User: The target is a dual specificity protein phosphatase family protein from Polyangium.

Target sequence: MAVGVIDWRMLLVFGWPALSWALVGFAYLWPGAGIFEKRGARLTWHRKLLLLPHMVLLYATWHAVRALSREPAFARLGEDILIGRRLLPGEFPAVRTVVDLAAELDEHIPAGTTYLSCPILDGAPLPPDVLRQVAKRISAAPAPVYIHCAQGHGRTAMVASAVLLERGVATSVDAALTLVREARPAARPNRAQVQALLDAWAQVR

Starting binder: DKLKYFIKFILTFIEFVKTPSEIIEEAKKDSDYEEAKKDPNYNEKDYDPKKAMRDAAKLHFAFSIFFIKLLILKIKILN

Structure prediction before any mutation:
């Protein structure tokens, strides 16, 4: 075994990223978004340290996309809902409620706004009953409401569609998805996220 | 000389392992709702809702394994 030639620096450079990605990978199987341990708007410091190599990539990717993308930061979905990506503190539109769906990124919210935290792993659905409960909570929150995840695509589309269905603005899942995509063209849930919507609103199909 | 051959062998072997990019591309074909609906045999009940979570886990494990392979390669180059 080449253990005698392994430098502790090589373990840090390659071992730490390997561990970080493995832990996040396991979180998709169990225990879910809790791997990031987001309390309120911020991840705990020890979880950030444990997952630091993965966190570096998450923030680097987010900043790179923000700098390079031509996609608007957010879009209006009807009269009292906005959907979009995670925002920097100076980018927030005039809203009374921020709904943060990202499990993996810190949030900085303007003072005086209502903050609703619903951490979801990137690409993950919510259980159908939870999705309905979240939609009801958002519908009762002070308007206007900003719903976002990291990029405002999959998770945001799933939850925004759920709100449209809960409020009766859309009468089918496909109608809700169409409204969301018309407002923000890249906002498309994956099959698992659509299935959660279909299961949650099975009676109105 | 022997070292150069060994390095070329290891690099060739690494090329056979699926990259994260290859895993992403394969997963995209199965995860897109609008593309799935275009299949004339589409059946909502045939979809396993846990597939997205397994695909995400596989991708993260592939990155984890990639870093392990880099560690192994670096050790072999330095020796």

Expert: Every structure and effect discussed here is predicted, and none comes from a measurement.

User: The first step edits the binder with E44→Y + K74→F. Loop residue E44 touches target L198 and forms a salt bridge with R205, while K74, in helix 3, rests on target M10 and F14. Is the variant predicted to bind less well than the starting design?

Expert: No, it is predicted to bind better and becomes the current lead. Y44 gives up the salt bridge but lies against target Q195 and L198, hydrogen bonding to D199 and, through a backbone contact, Q195. F74 touches target F14. Both rings plausibly suit these partly nonpolar surfaces, though their contributions cannot be separated.

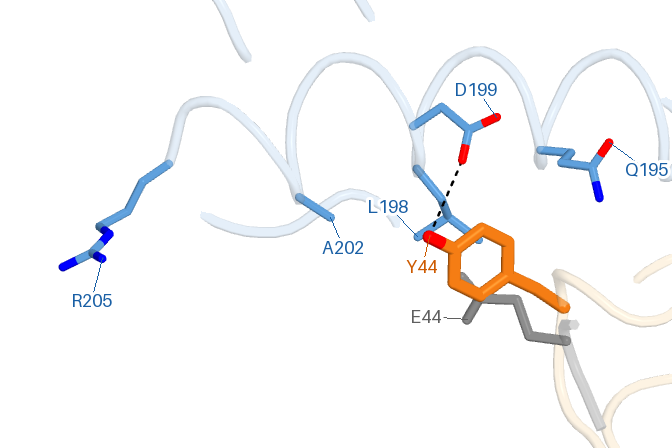
E44→Y is shown with the old side chain gray, the new one orange, and target Q195, L198, D199 and R205 blue. Dashes in these pictures mark polar contacts in a single prediction; the text follows the consensus of the predictions, so the two can differ.

User: Next is S64→F + L71→I, in helix 3. S64 touches target A18, W21 and A22 and hydrogen bonds to the A18 backbone; L71 meets target M10 and F14. True or false: predicted binding is less tight than the current lead's.

Expert: False; predicted binding is roughly equal, so the lead stays. F64 keeps target A18 and A22, I71 keeps only F14, and binder I68 leaves A18. The added nonpolar surface may offset the lost hydrogen bond.

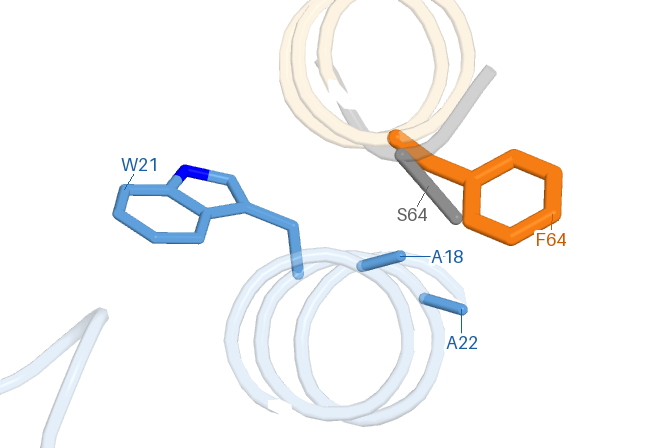
S64→F is shown beside target A18, W21 and A22.

User: In helix 3, M53 touches target Y28, A124 and P125, and F74 touches target F14. Determine whether predicted binding rises after M53→L + F74→L.

Expert: No, it stays flat in the prediction, and neither edit is kept. L53 holds target Y28 and A124, L74 reaches M10 and F14, and binder Y44 loses its hydrogen bond with Q195. Leucine seems an adequate hydrophobic substitute at both sites.

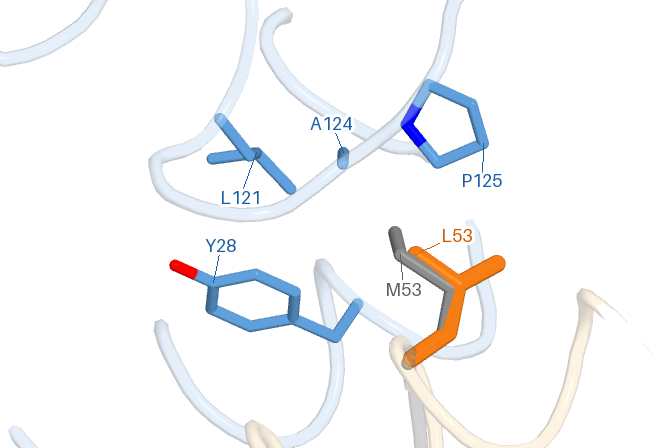
M53→L is shown with target Y28, A124 and P125.

User: Y33, in helix 2, hydrogen bonds to target D174 and lies against L177, R191 and V194. Binder Y44 engages target Q195, L198 and D199. Is the Y33→D + Y44→I variant expected to bind less well than the current lead?

Expert: Yes, it is expected to bind less well and is dropped. D33 has no stable contact, and I44 only grazes target R191 and Q195. Binder Y42 gains a hydrogen bond to target R191, but D30 and S31 lose theirs, and binder E34 loses its salt bridge to R181. The shorter side chains probably cannot supply tyrosine's combination of packing and hydrogen bonding.

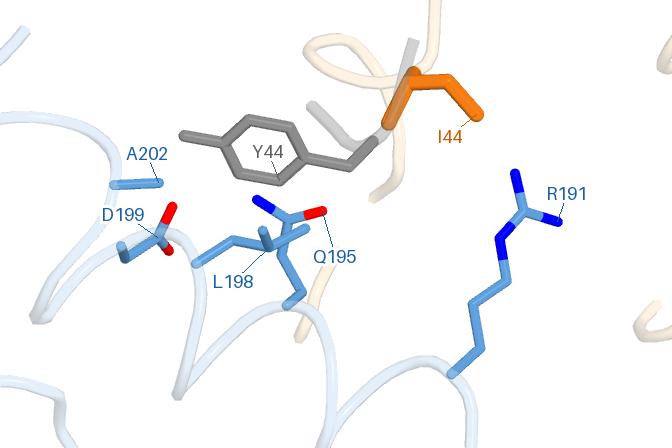
Y44→I is shown with target R191, Q195, L198 and D199.

User: Now take D32→E + Y44→F. Loop residue D32 brushes target R191, while Y44 rests on target Q195 and L198 and hydrogen bonds with Q195 and D199. True or false: modelled binding is less tight than the lead's.

Expert: True, modelled binding is less tight, so the lead stands. E32 still only brushes target R191, and F44 retains just L198. Binder D30, S31 and Y33 also lose contacts with R191. The missing tyrosine hydroxyl is a likely cause, although E32 may contribute.

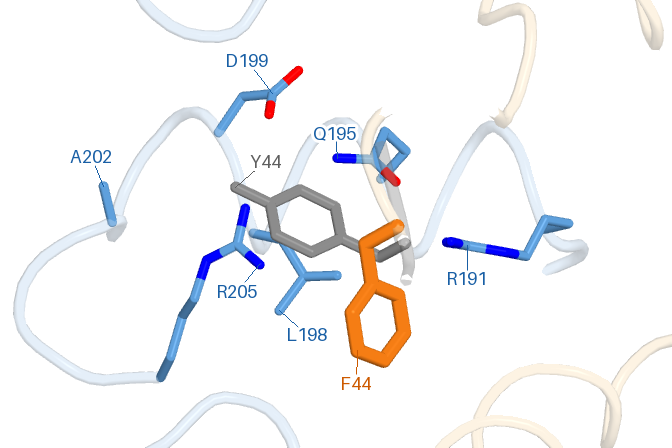
Y44→F is shown near target Q195, L198 and D199.

User: In helix 3, A52 scarcely reaches target A192, and D55 has no lasting target contact. Determine whether computed binding rises after A52→V + D55→Y.

Expert: Yes, computed binding rises, and this becomes the current lead. V52 sits against target N190 and A192, perhaps filling space that alanine leaves open. Y55 makes no lasting contact either, but an indirect contribution remains possible.

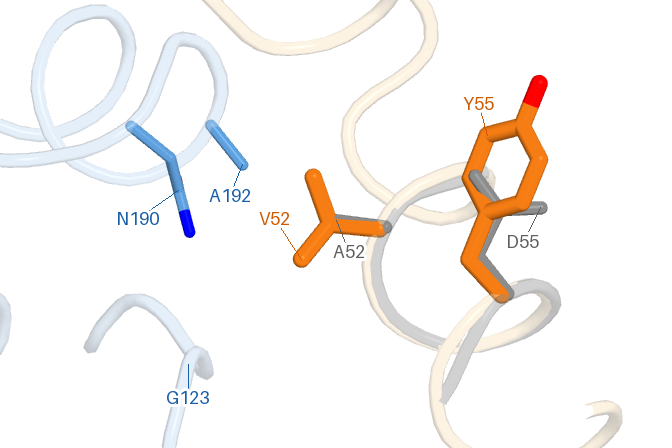
A52→V + D55→Y is shown with target G123, N190 and A192.

User: The next step is K45→L + Y47→L, in the loop. K45 skims target Q195 and D199; Y47 lies on target R191 and A192 and has a backbone hydrogen bond with Q195. Is this variant predicted to bind less well than the lead?

Expert: Yes, it is predicted to bind less well and is set aside. L45 has no steady partner, and L47 touches target R191 and Q195 without the hydrogen bond. Binder Y44 loses its Q195 packing and D199 bond, and binder V52 leaves N190. This suggests that the loop residues help position one another.

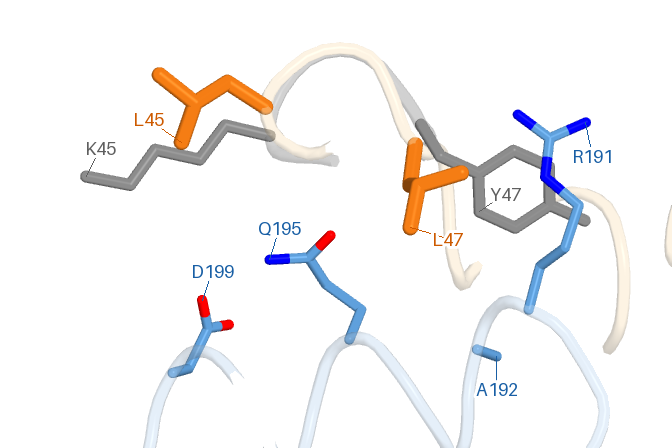
K45→L + Y47→L is shown with target R191, A192, Q195 and D199.

User: Consider H60→A + L70→V, in helix 3. H60 contacts target W21, V24, G25 and Y28 and hydrogen bonds to H54; L70 touches target F14. True or false: the variant is expected to bind less tightly than the lead.

Expert: False; expected binding is about equal, and the lead is unchanged. A60 keeps target W21 and V24, V70 keeps F14, and binder V52 loses N190. The histidine's hydrogen bond may do little more than repay the cost of burying a polar group.

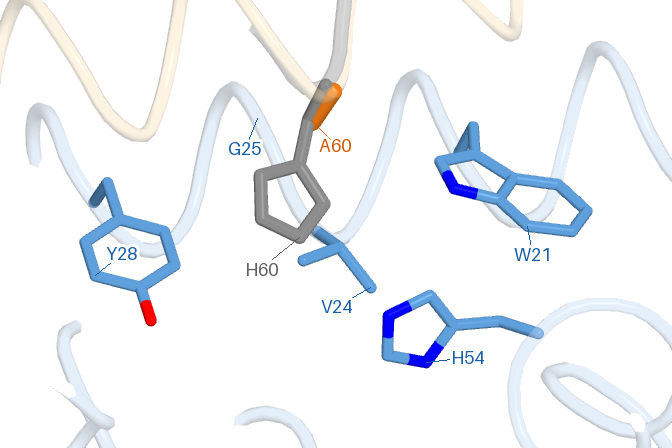
H60→A is shown among target W21, V24, Y28 and H54.

User: F61, in helix 3, covers target A22, G25, F26 and L29, and F74 touches target F14. Determine whether predicted binding rises after F61→L + F74→V.

Expert: No, predicted binding stays level, so neither edit carries forward. L61 touches target A22 and F26, V74 meets M10 and F14, and binder A57 loses G25. Neither position appears to need an aromatic ring.

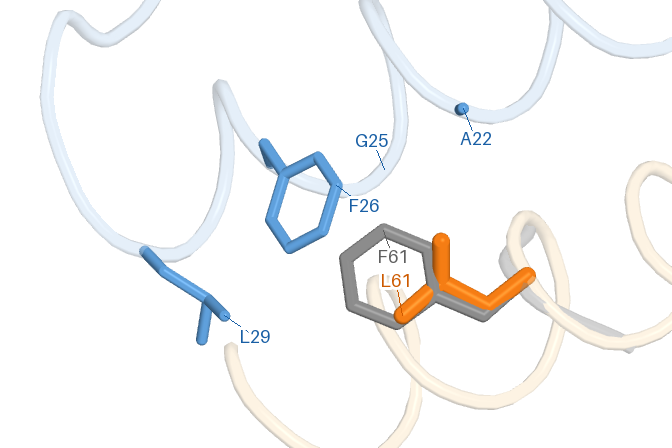
F61→L is shown with target A22, G25, F26 and L29.

User: Loop residue D32 grazes target R191, and F67, in helix 3, nestles against target F14, P17, A18 and W21. Is the D32→I + F67→Y variant modelled to bind less well than the current lead?

Expert: Yes, it is modelled to bind far less well and is discarded. Both new residues keep the old contacts, so these do not explain the drop. Elsewhere, binder Y44 loses its hydrogen bonds with target Q195 and D199, while binder E34 gains a salt bridge to R188. An indirect shift is plausible, and either edit could be responsible.

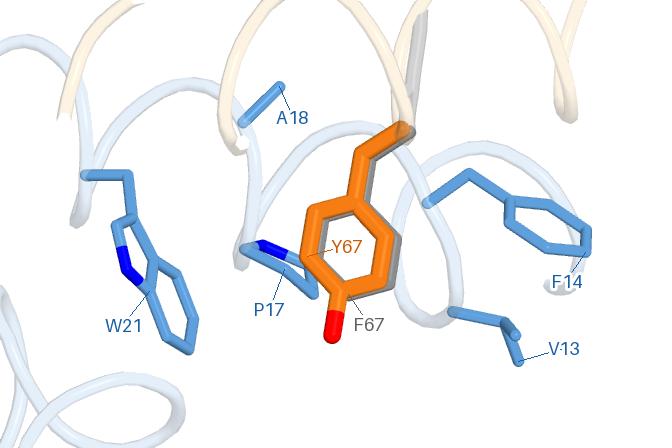
F67→Y is shown with target F14, P17, A18 and W21.

User: Next comes F61→T + S64→F. F61 lies over target A22, G25, F26 and L29; S64 touches target A18, W21 and A22 and bonds to the A18 backbone. True or false: computed binding is less tight than the lead's.

Expert: False; computed binding is much the same, and the lead stays. T61 makes no stable contact, F64 touches target A18 and A22, and binder A57 loses G25. The new ring might compensate for the one removed, or both positions may simply be tolerant, as earlier steps suggest.

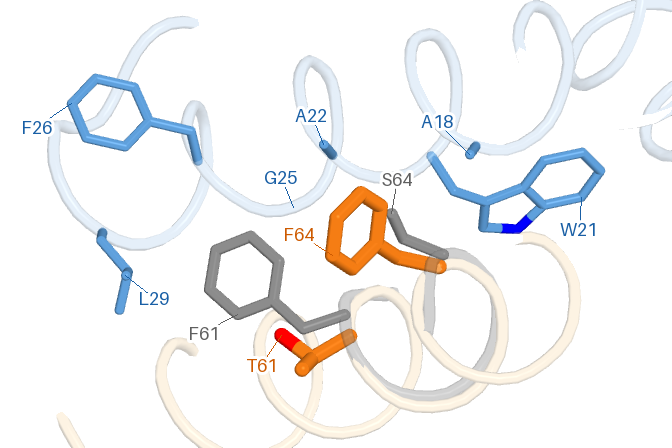
F61→T + S64→F is shown with target A18, A22, F26 and L29.

User: K37, in helix 2, forms a salt bridge with target D174. Binder Y47 rests on target R191 and A192 and hydrogen bonds with Q195. Determine whether predicted binding rises after K37→P + Y47→H.

Expert: No, predicted binding falls sharply, and the edits are dropped. P37 only skims target R191, which is also H47's sole partner. The salt bridge disappears, along with hydrogen bonds from binder D30 and S31 to R191 and from binder Y33 to D174. Binder Y42 gains a bond to target R191, and Y44 reaches target V194. Proline may distort helix 2, while histidine may fill the tyrosine site poorly.

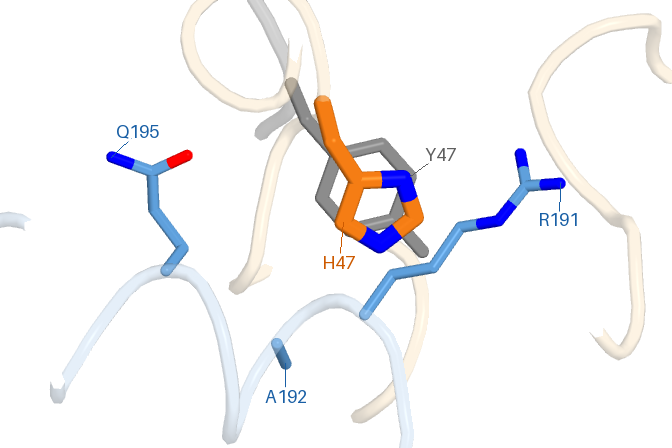
Y47→H is shown beside target R191, A192 and Q195.

User: A36, in helix 2, touches target R191, and A56, in helix 3, touches target Y28. Is the A36→D + A56→M variant expected to bind less well than the lead?

Expert: Yes, it is expected to bind less well, so the lead holds. M56 still touches target Y28, and binder D36 and D30 both form salt bridges with R191. However, binder S31 and Y33 lose their R191 contacts, and binder P49 leaves A192. The new charge pairs may draw the arginine out of a better arrangement, though methionine's bulk could also matter.

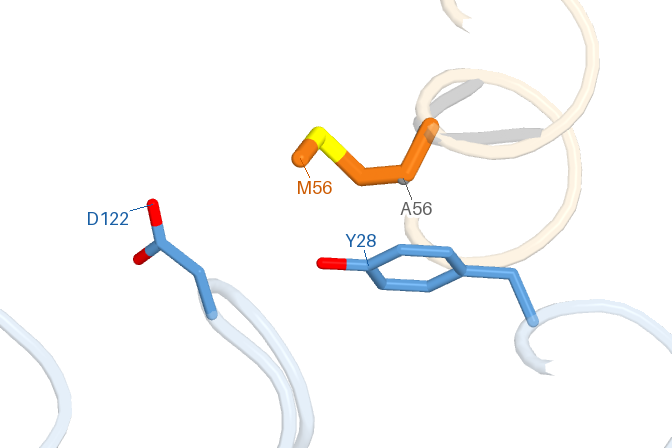
A56→M is shown with target Y28 and D122.

User: Now take P20→A + I77→L, in helices 1 and 3 respectively. Neither old residue has a steady target contact. True or false: modelled binding is less tight than the lead's.

Expert: False; modelled binding is tighter, making this the current lead. Neither new residue engages the target, so contacts offer no explanation. Alanine and leucine favor helices more than proline and isoleucine do, which may steady the binder's fold.

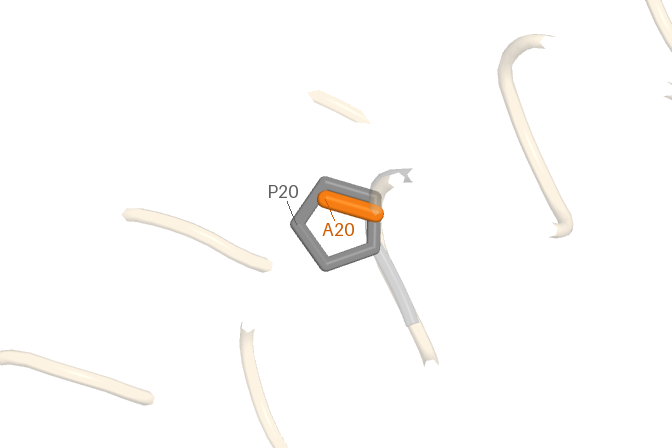
P20→A is shown with no target residue near enough to draw.

User: Loop residue K45 lightly touches target Q195, and F67 sits against target F14, P17, A18 and W21. Determine whether computed binding rises after K45→R + F67→Y.

Expert: No, computed binding stays flat, and the lead is retained. R45 brushes target Q195, D199 and A202, while Y67 keeps the phenylalanine's partners. Since tyrosine is tolerated here, D32→I becomes the likelier cause of the large drop with D32→I + F67→Y, though the backgrounds differ.

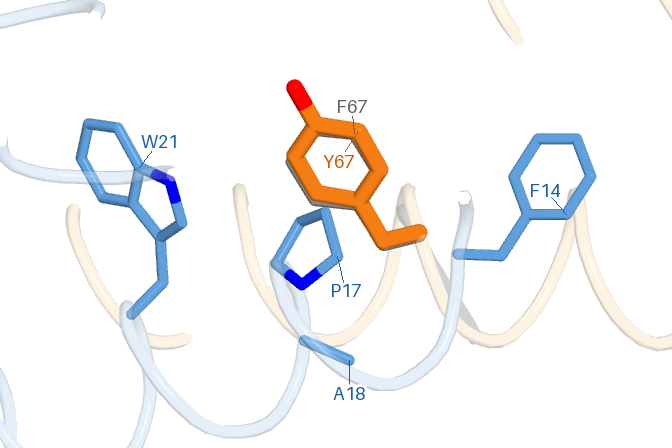
F67→Y is shown against target F14, P17, A18 and W21.

User: Y33 hydrogen bonds to target D174 and rests on L177, R191 and V194. Binder F61 covers target A22, G25, F26 and L29. Is the Y33→Q + F61→H variant predicted to bind less well than the lead?

Expert: Yes, it is predicted to bind far less well and is not kept. The binder cannot be placed reliably, so its new contacts are unknown. Position 61 tolerates other replacements, whereas both variants lacking Y33 suffer. That points toward the lost tyrosine, although histidine may also suit the nonpolar patch poorly.

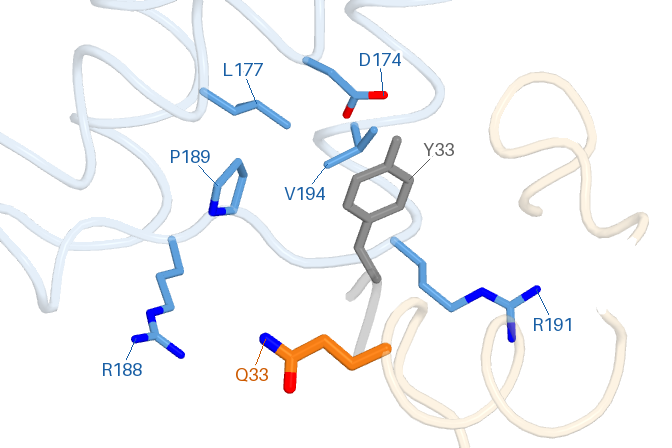
Y33→Q is shown laid onto the earlier design's pose, with target D174, L177, R191 and V194.

User: Which design is best overall, and what does this target want from a binder?

Expert: The best carries P20→A + E44→Y + A52→V + D55→Y + K74→F + I77→L. It is predicted to bind far better than the start, with a confidently modelled interface.

Final binder: DKLKYFIKFILTFIEFVKTASEIIEEAKKDSDYEEAKKDPNYNYKDYDPKKVMRYAAKLHFAFSIFFIKLLILFIKLLN

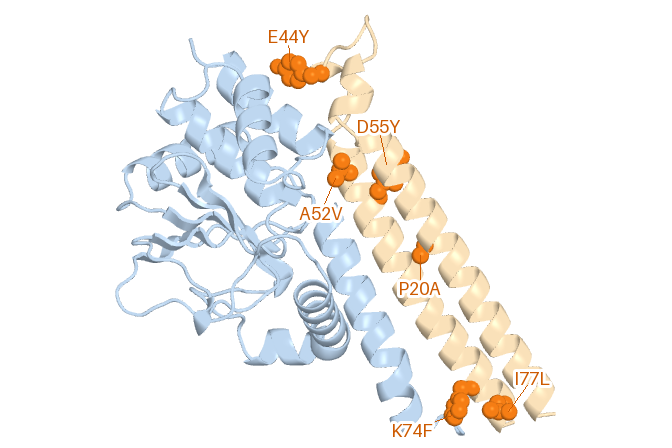
The final complex is shown with the target pale blue, the binder pale orange, and side chains that differ from the start as orange spheres.

The predictions favor tyrosines at binder positions 33, 44 and 47, combining packing with hydrogen bonds around target D174, R191, Q195 and D199. Nearby, they favor a small A36, K37 paired with target D174, and V52 against target N190 and A192. Because the edits come in pairs, these individual preferences are inferences.

Along helix 3, the predictions favor a largely hydrophobic face against the target stretch from M10 to L29. Exact identity seems less important there, since binder positions 53, 60, 61, 64, 70, 71 and 74 all accept substitutions. Away from the interface, helix-friendly residues may help.

The changes to avoid, by these predictions, are replacing the interface tyrosines, putting proline in helix 2, and disturbing the binder's backbone bonds to target R191, even in exchange for new salt bridges.